The target is phosphoribosyl-ATP pyrophosphatase from Spirochaetales.

Target sequence: MRDGLTLPLVVENRDGDILFALLINEKGYRKSIENNELWIINPDTGRLLPYDGEGVYISIEGHGTWYSAVLDLDKNSDNKESQADKIEVESPEILTHLYNVIHQRKIDMPEGSYTTHLFEKGLEKIKKKTGEEAIELILAEEREEIIYESADLIYHMMVLLEEHGINIEEVLAELKRREG

Starting binder sequence: NLKGDQAMQLLLLYIAQGRPVNMSTIKELLKMSEEELDRRWLEGAKSFRRVNFTPEQKAIIREGRKIFAQ

Predicted structure:
């Protein structure tokens, strides 16, 4: 299977201290590199999820039958002191904000952006990705997986809306109309 | 090397199962064939869970990693 066998993952601190072991598969290895964050297997459910513990992901290495990852735990310890990085956006304003970012990316087409890639490929690619994320959401069972797949679906829906020239506020207005 | 990586894999499984590990464990794993290492992993893999390492376990993992890489 493309996901690979569930194998041990040894987690190390940046200074070489060996900390603990988790579970991962080949899909988790690939997702960790792609997303620049550690993805691990929940042993009780077998589901692949982002690691939600302490530490900032640095790197991951495969060893055939086991994996090793490096986290920087010193940076995670400093999160409590950083007040400048607290950005809170209240719902539904986060939806409007995210859409505005996507809209701006359609205009700017920044090199290397995934959003740019979708717009360059066009409507059929965007439709396919949206359908894929919808299926992944339907198949998701863990709370964190459902949350991440829901966010991915919402993101791709907004890209689809932008490709059609539809602002998210039009969708929100329709939902409000149905409320009553 | 594949056999060394399989030995590391099984060492980690033993730790996760709560089995005592030491230098004798490393020597024992080195004597196993690839087939035996694979078989033992397949039999025990379902029991593997998150494990936080004790200082003694960290030391054995470091030694195993050095030795098995040979």
């Amino acid at each position: 299977m493309r996901d690979g066998l569930t194998l041990p993952l040894v987690v190390e601190n940046r200074d070489g201290d060996i900390l603990f072991a988790l579970l991962i598969n080949e899909k988790g290895y690939r997702k960790s590199i792609e997303n620049n964050e550690l993805w691990i297997i929940n042993p009780d459910t077998g589901r692949l999820l982002p690691y939600d513990g302490e530490g900032v992901y640095i790197s991951i290495e495969g060893h055939g039958t086991w994996y090793s990852a490096v986290l920087d735990l010193d940076k995670n310890s400093d999160n409590k002191e950083s007040q400048a990085d607290k950005i809170e956006v209240e719902s539904p304003e986060i939806l409007t904000h995210l859409y505005n970012v996507i809209h701006q990316r359609k205009i700017d087409m920044p090199e290397g952006s995934y959003t740019t890639h979708l717009f360059e490929k066009g409507l059929e690619k965007i439709k396919k990705k949206t359908g894929e994320e919808a299926i992944e959401l339907i198949l998701a069972e863990e709370r964190e997986e459902i949350i991440y797949e829901s966010a991915d679906l919402i993101y791709h829906m907004m890209v689809l809306l932008e490709e059609h020239g539809i602002n998210i506020e039009e969708v929100l207005a329709e939902l409000k109309r149905r409320e009553g | 090397n594949l056999k060394g990586d399989q030995a590391m894999q099984l060492l980690l499984l033993y730790i996760a199962q709560g089995r005592p590990v030491n230098m004798s464990t490393i020597k024992e794993l080195l004597k196993m064939s690839e087939e035996e290492l694979d078989r033992r992993w397949l039999e025990g893999a379902k029991s593997f869970r998150r494990v936080n390492f004790t200082p003694e376990q960290k030391a054995i993992i470091r030694e195993g990693r050095k030795i098995f890489a040979q």

The structures and binding effects described here, however plausible, are computed predictions rather than measurements.

Q: Where does a variant carrying D5E, R50Q and F53Q stand relative to the starting design in predicted binding?

A: Far behind, so the starting design stays. Binder Phe53 normally lies against target residues Ile18 through Ala21, its backbone hydrogen-bonded to that of Leu19. Binder Arg50 rests on target Phe20 and Leu22, and binder Asp5 meets target His63, Thr65 and Trp66. The variant cannot be placed reliably on the target. Replacing an aromatic ring with a polar amide on a hydrophobic patch is a plausible cause, but the trial does not separate the three mutations.

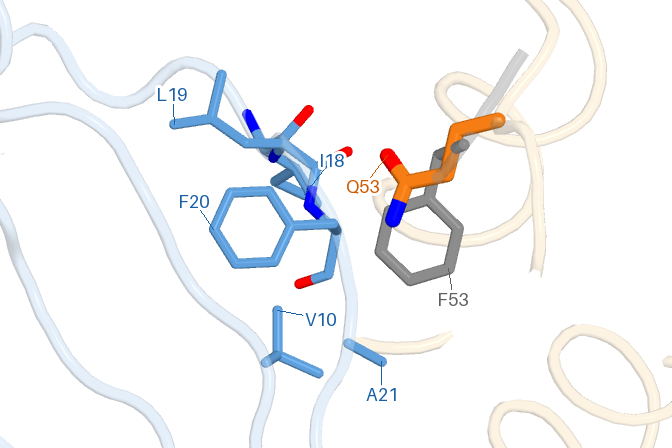
F53Q is laid onto the starting pose, with the old side chain gray, the new one orange, and target Val10, Ile18, Leu19, Phe20 and Ala21 blue. These views use one predicted model apiece and draw its polar contacts as dashes; only those that persist from model to model count as bonds in the text.

Q: How would binding shift if the binder took on R49H?

A: It is predicted to stay about the same, and Arg49 is kept. This binder loop residue leans on target Pro43 and forms a salt bridge with Asp44. Histidine gives up both and only grazes target Ala21 and Leu23, which suggests that the salt bridge is dispensable in this design.

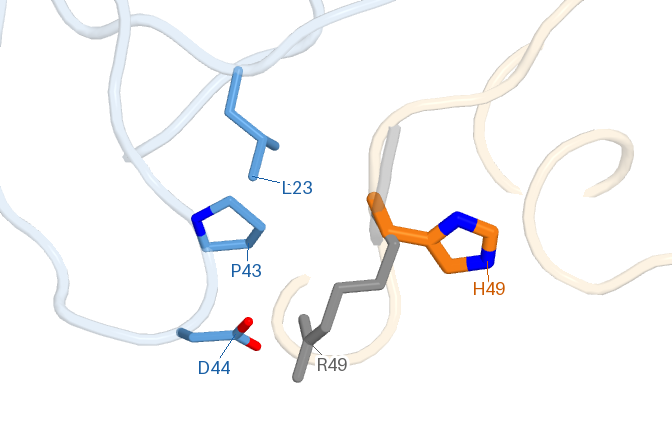
R49H is shown with target Leu23, Pro43 and Asp44.

Q: Good or bad for binding: Q9Y?

A: Very bad, by prediction, and it is dropped. Gln9, in the binder's first helix, sits against target Pro8 and Thr65 and hydrogen-bonds to the Thr65 backbone. With tyrosine, no dependable binding mode emerges. There may be too little room here for a large, rigid ring.

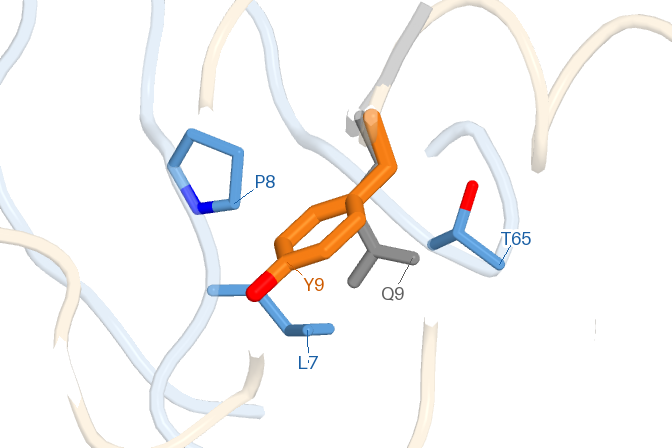
Q9Y is shown with target Leu7, Pro8 and Thr65.

Q: Should I prioritize Q6W when choosing which binders to make?

A: Yes, predicted binding rises, and this becomes the best design so far. Gln6, in the loop before the binder's first helix, only brushes target Thr65. Tryptophan settles against that residue and adds a hydrogen bond to it through its own backbone. The broad indole probably covers surface that glutamine leaves exposed.

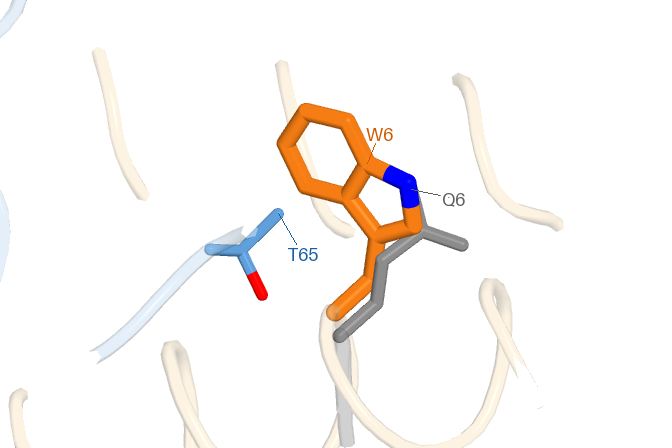
Q6W appears beside target Thr65.

Q: Would you estimate that M8F improves, impairs or maintains binding?

A: It is expected to impair binding severely, so Met8 stays. In the binder's first helix, Met8 lies against target Trp66. Phenylalanine keeps that contact and also reaches target Val10. Elsewhere, binder Asp38 gains a salt bridge to target Arg2 and binder Trp41 gains contact with target Thr6 and Leu23, while binder Gln9 loses its packing against target Thr65. These changes, mostly gains, do not explain the result. A flexible methionine may simply fit better than a rigid ring.

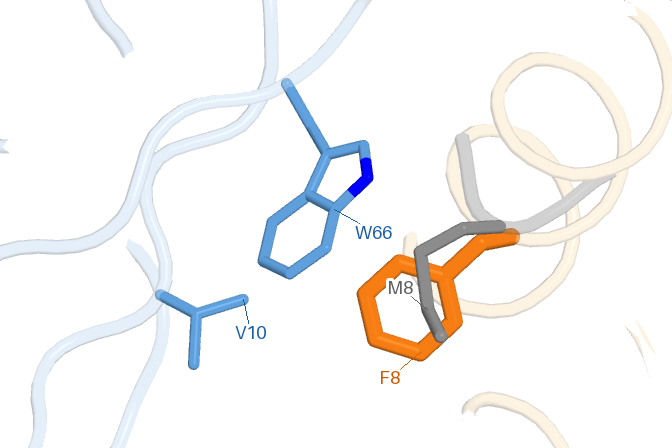
M8F is shown with target Val10 and Trp66.

Q: Where does the N52D variant stand relative to the best design so far?

A: Ahead in predicted binding, so Asp52 is carried forward with Trp6. In the binder loop that runs along a target strand, Asn52 makes only glancing contact with target Leu19 and Phe20, whereas aspartate rests against Phe20. The two side chains are nearly the same size, so the new charge may help to seat the loop, although no salt bridge appears.

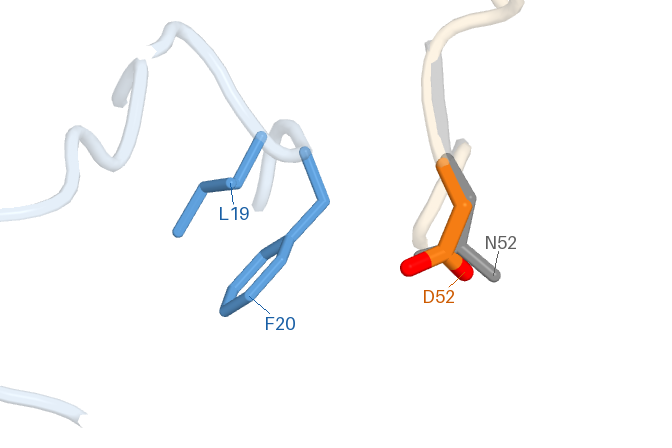
N52D is shown with target Leu19 and Phe20.

Q: How would binding shift if the binder took on L12I, D52N and K58L?

A: It is predicted to weaken greatly, and none is kept. Leu12, in the binder's first helix, contacts target Pro8, Val10 and Trp66. Lys58, in its fourth, forms a salt bridge with target Asp17 and both touches and hydrogen-bonds to Ile18. The variant has no convincing placement. Isoleucine changes the side chain's branching, leucine cannot make lysine's polar bonds, and D52N reverses an earlier gain, so any of them could contribute.

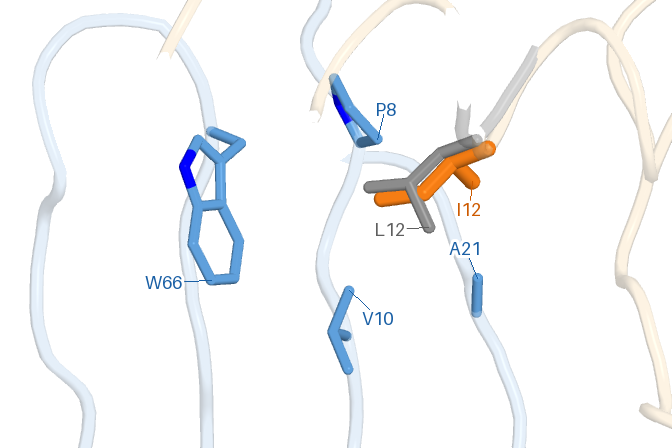
L12I is shown with target Pro8, Val10, Ala21 and Trp66.

Q: Good or bad for binding: D5N?

A: Neither, by prediction, so Asp5 remains. In the binder's opening loop, asparagine keeps the contact with target His63 and the backbone hydrogen bond to Thr65. It loses both packing and a hydrogen bond with target Trp66, but bonds to the His63 backbone instead. The exchange appears roughly even.

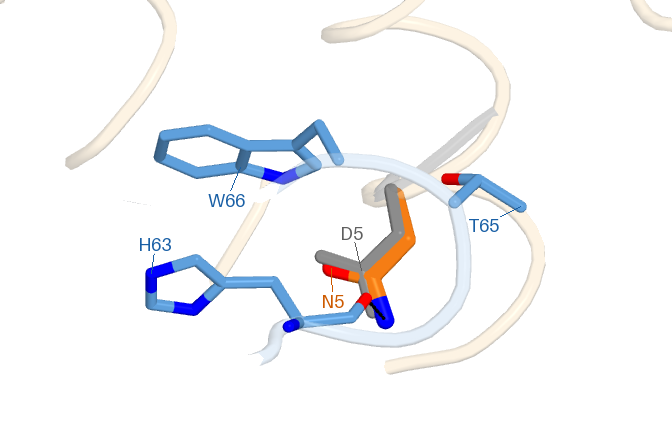
D5N appears with target His63, Thr65 and Trp66.

Q: Should I prioritize D52K?

A: No, computed binding falls steeply, and Asp52 stays. Binder Asp52 lies against target Phe20, while lysine only skims Leu19 and Phe20. Aspartate thus outperforms both a neutral residue of similar size and a longer, positive one. This suggests a preference for a short, acidic side chain, though the contacts do not show why charge should matter.

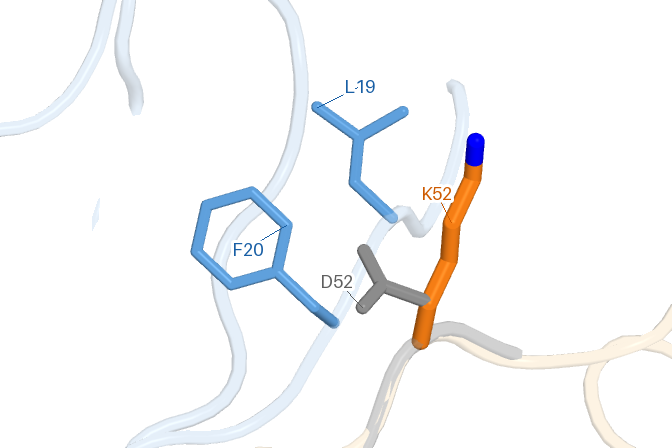
D52K is shown with target Leu19 and Phe20.

Q: Is R50I likely to improve, impair or maintain binding?

A: It is predicted to impair binding heavily and is set aside. Arg50, in the same binder loop, lies across target Phe20 and Leu22, and with isoleucine the complex becomes uncertain. Hydrophobic partners might seem to invite isoleucine, but arginine's long chain and flat guanidinium group can cover a ring in a way that a short, branched residue probably cannot.

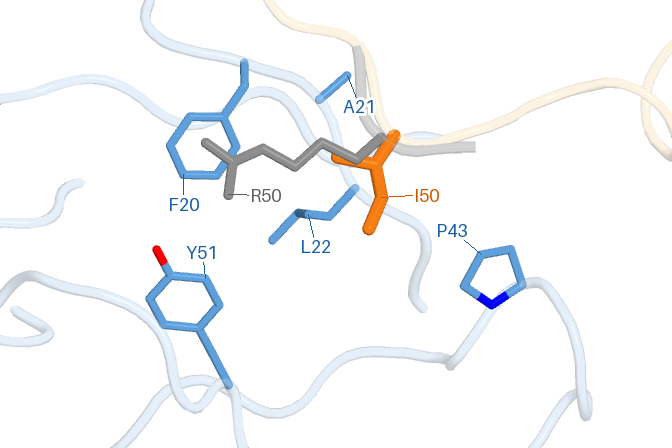
R50I is shown with target Phe20, Ala21, Leu22, Pro43 and Tyr51.

Q: Where does the K31A variant stand against the best design so far?

A: About level in predicted binding, and Lys31 is retained. Neither lysine nor alanine makes lasting contact with the target from this spot in the binder's second helix, which probably explains the indifference.

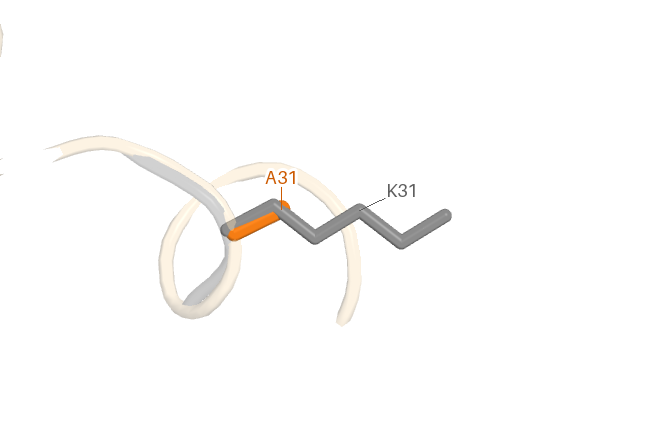
K31A is shown with no target residue near enough to draw.

Q: How would binding shift with L2F, Q9A and L37K together?

A: It is predicted to strengthen, and all three join the best design so far. Binder Leu2 has no stable target contact, and Phe2 just grazes target His63. Position 37, in the binder's third helix, has no lasting contact before or after. Binder Ala9 keeps glutamine's contact with target Pro8 but lets go of Thr65.

Nearby, binder Trp6 gains contact with target Leu5 and Leu7 while losing its backbone hydrogen bond to Thr65, and binder Asp5 no longer rests on target His63 and Trp66. A smaller residue at position 9 may let the tryptophan reach the leucines, but no single mutation can be credited.

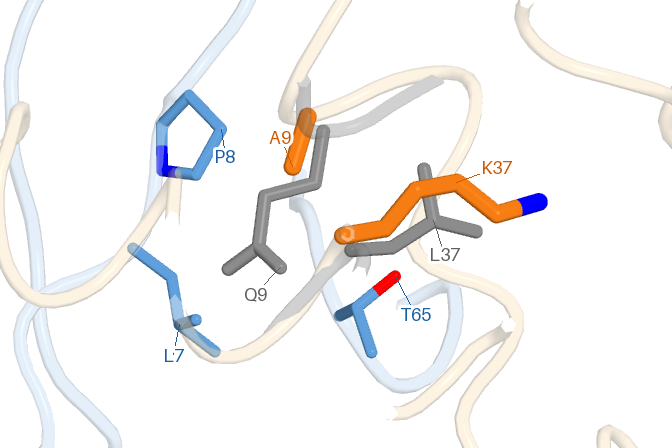
Q9A and L37K are shown with target Leu7, Pro8 and Thr65.

Q: Good or bad for binding: R49Y?

A: Bad by a wide predicted margin, so Arg49 stays. Tyrosine still meets target Pro43 but loses the salt bridge to Asp44, and binder Asp52 comes away from target Phe20. Histidine loses the same bridge at no evident cost in the starting design, so that loss alone is a weak explanation. The larger ring may instead disturb the loop.

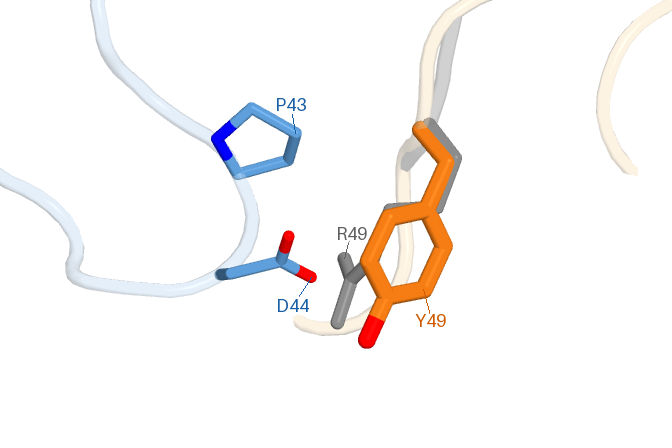
R49Y appears with target Pro43 and Asp44.

Q: Should A9E be a priority among binders to make?

A: No, modelled binding drops sharply, and Ala9 is kept. Glutamate preserves the contact with target Pro8 and adds a hydrogen bond to Thr65, while binder Arg62 gains a salt bridge to target Asp17. These gains do not account for the drop. Partly burying a charge may cost more than the new bonds repay, and the tyrosine trial also suggests that space here is limited.

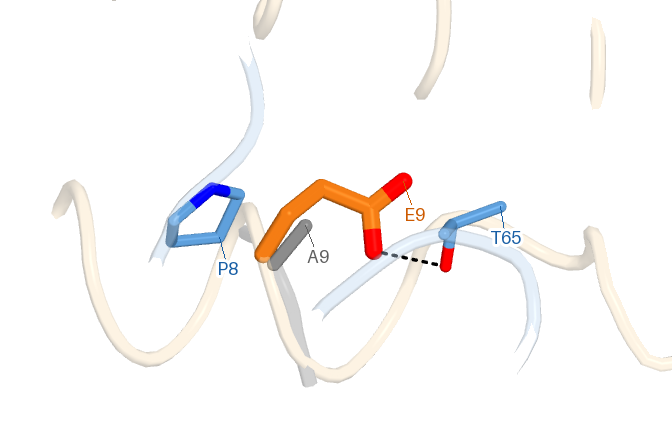
A9E is shown with target Pro8 and Thr65.

Q: Would you estimate that W41V, K58F and R65Y together improve, impair or maintain binding?

A: They are expected to impair it greatly, and none is adopted. Trp41, in the binder's third helix, covers target Leu7, Pro8 and Leu23 and hydrogen-bonds to the Thr6 backbone. In the fourth helix, binder Lys58 and Arg65 form salt bridges with target Asp17 and Glu12 and lean on Ile18 and Trp66, respectively. The variant yields no trustworthy complex. Valine lacks tryptophan's reach and the two aromatics lack positive charge, but their separate costs are unknown.

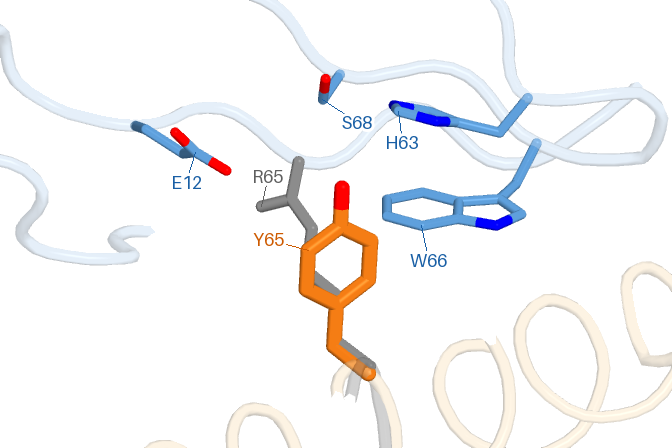
R65Y is laid onto the earlier design's pose, with target Glu12, His63, Trp66 and Ser68.

The best design overall carries L2F, Q6W, Q9A, L37K and N52D. It is predicted to bind far better than the starting design, and its interface is modelled with confidence.

Final binder sequence: NFKGDWAMALLLLYIAQGRPVNMSTIKELLKMSEEEKDRRWLEGAKSFRRVDFTPEQKAIIREGRKIFAQ

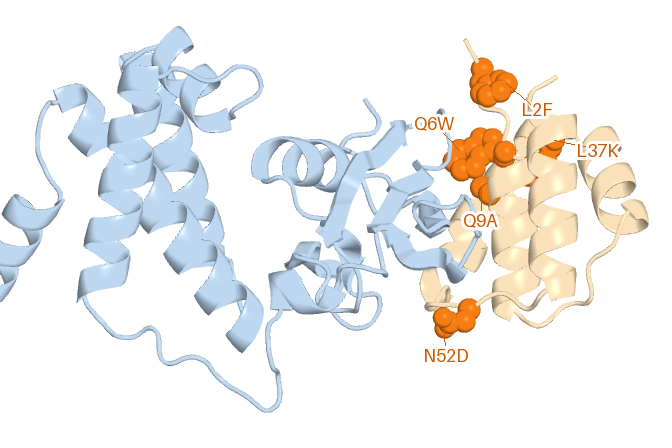
The final complex is shown with the target pale blue, the binder pale orange, and side chains that differ from the start as orange spheres.

The predictions favor a binder that covers this target's hydrophobic strands. In the binder loop from Phe48 to Phe53, Val51 and Phe53 pair their backbones with target Ala21 and Leu19. The favored loop has aromatic rings at both ends, a long arginine at 50 and a short, acidic residue at 52. Around target Leu5 to Val10, the favored binder residues are tryptophans at 6 and 41, a small alanine at 9 and leucine at 12, with a flexible methionine at 8 against target Trp66. Binder Ile61 rests on target Ile18, and positive side chains at 58 and 65 meet target Asp17 and Glu12. Support for binder positions 12, 41, 53, 58 and 65 comes only from contacts and combined mutations, and for 48, 51 and 61 from contacts alone.

The predictions tolerate asparagine at binder position 5, alanine at 31 and histidine at 49. They argue against phenylalanine at 8, tyrosine or glutamate at 9, tyrosine at 49, isoleucine at 50 and lysine at 52, even where such a change adds contacts.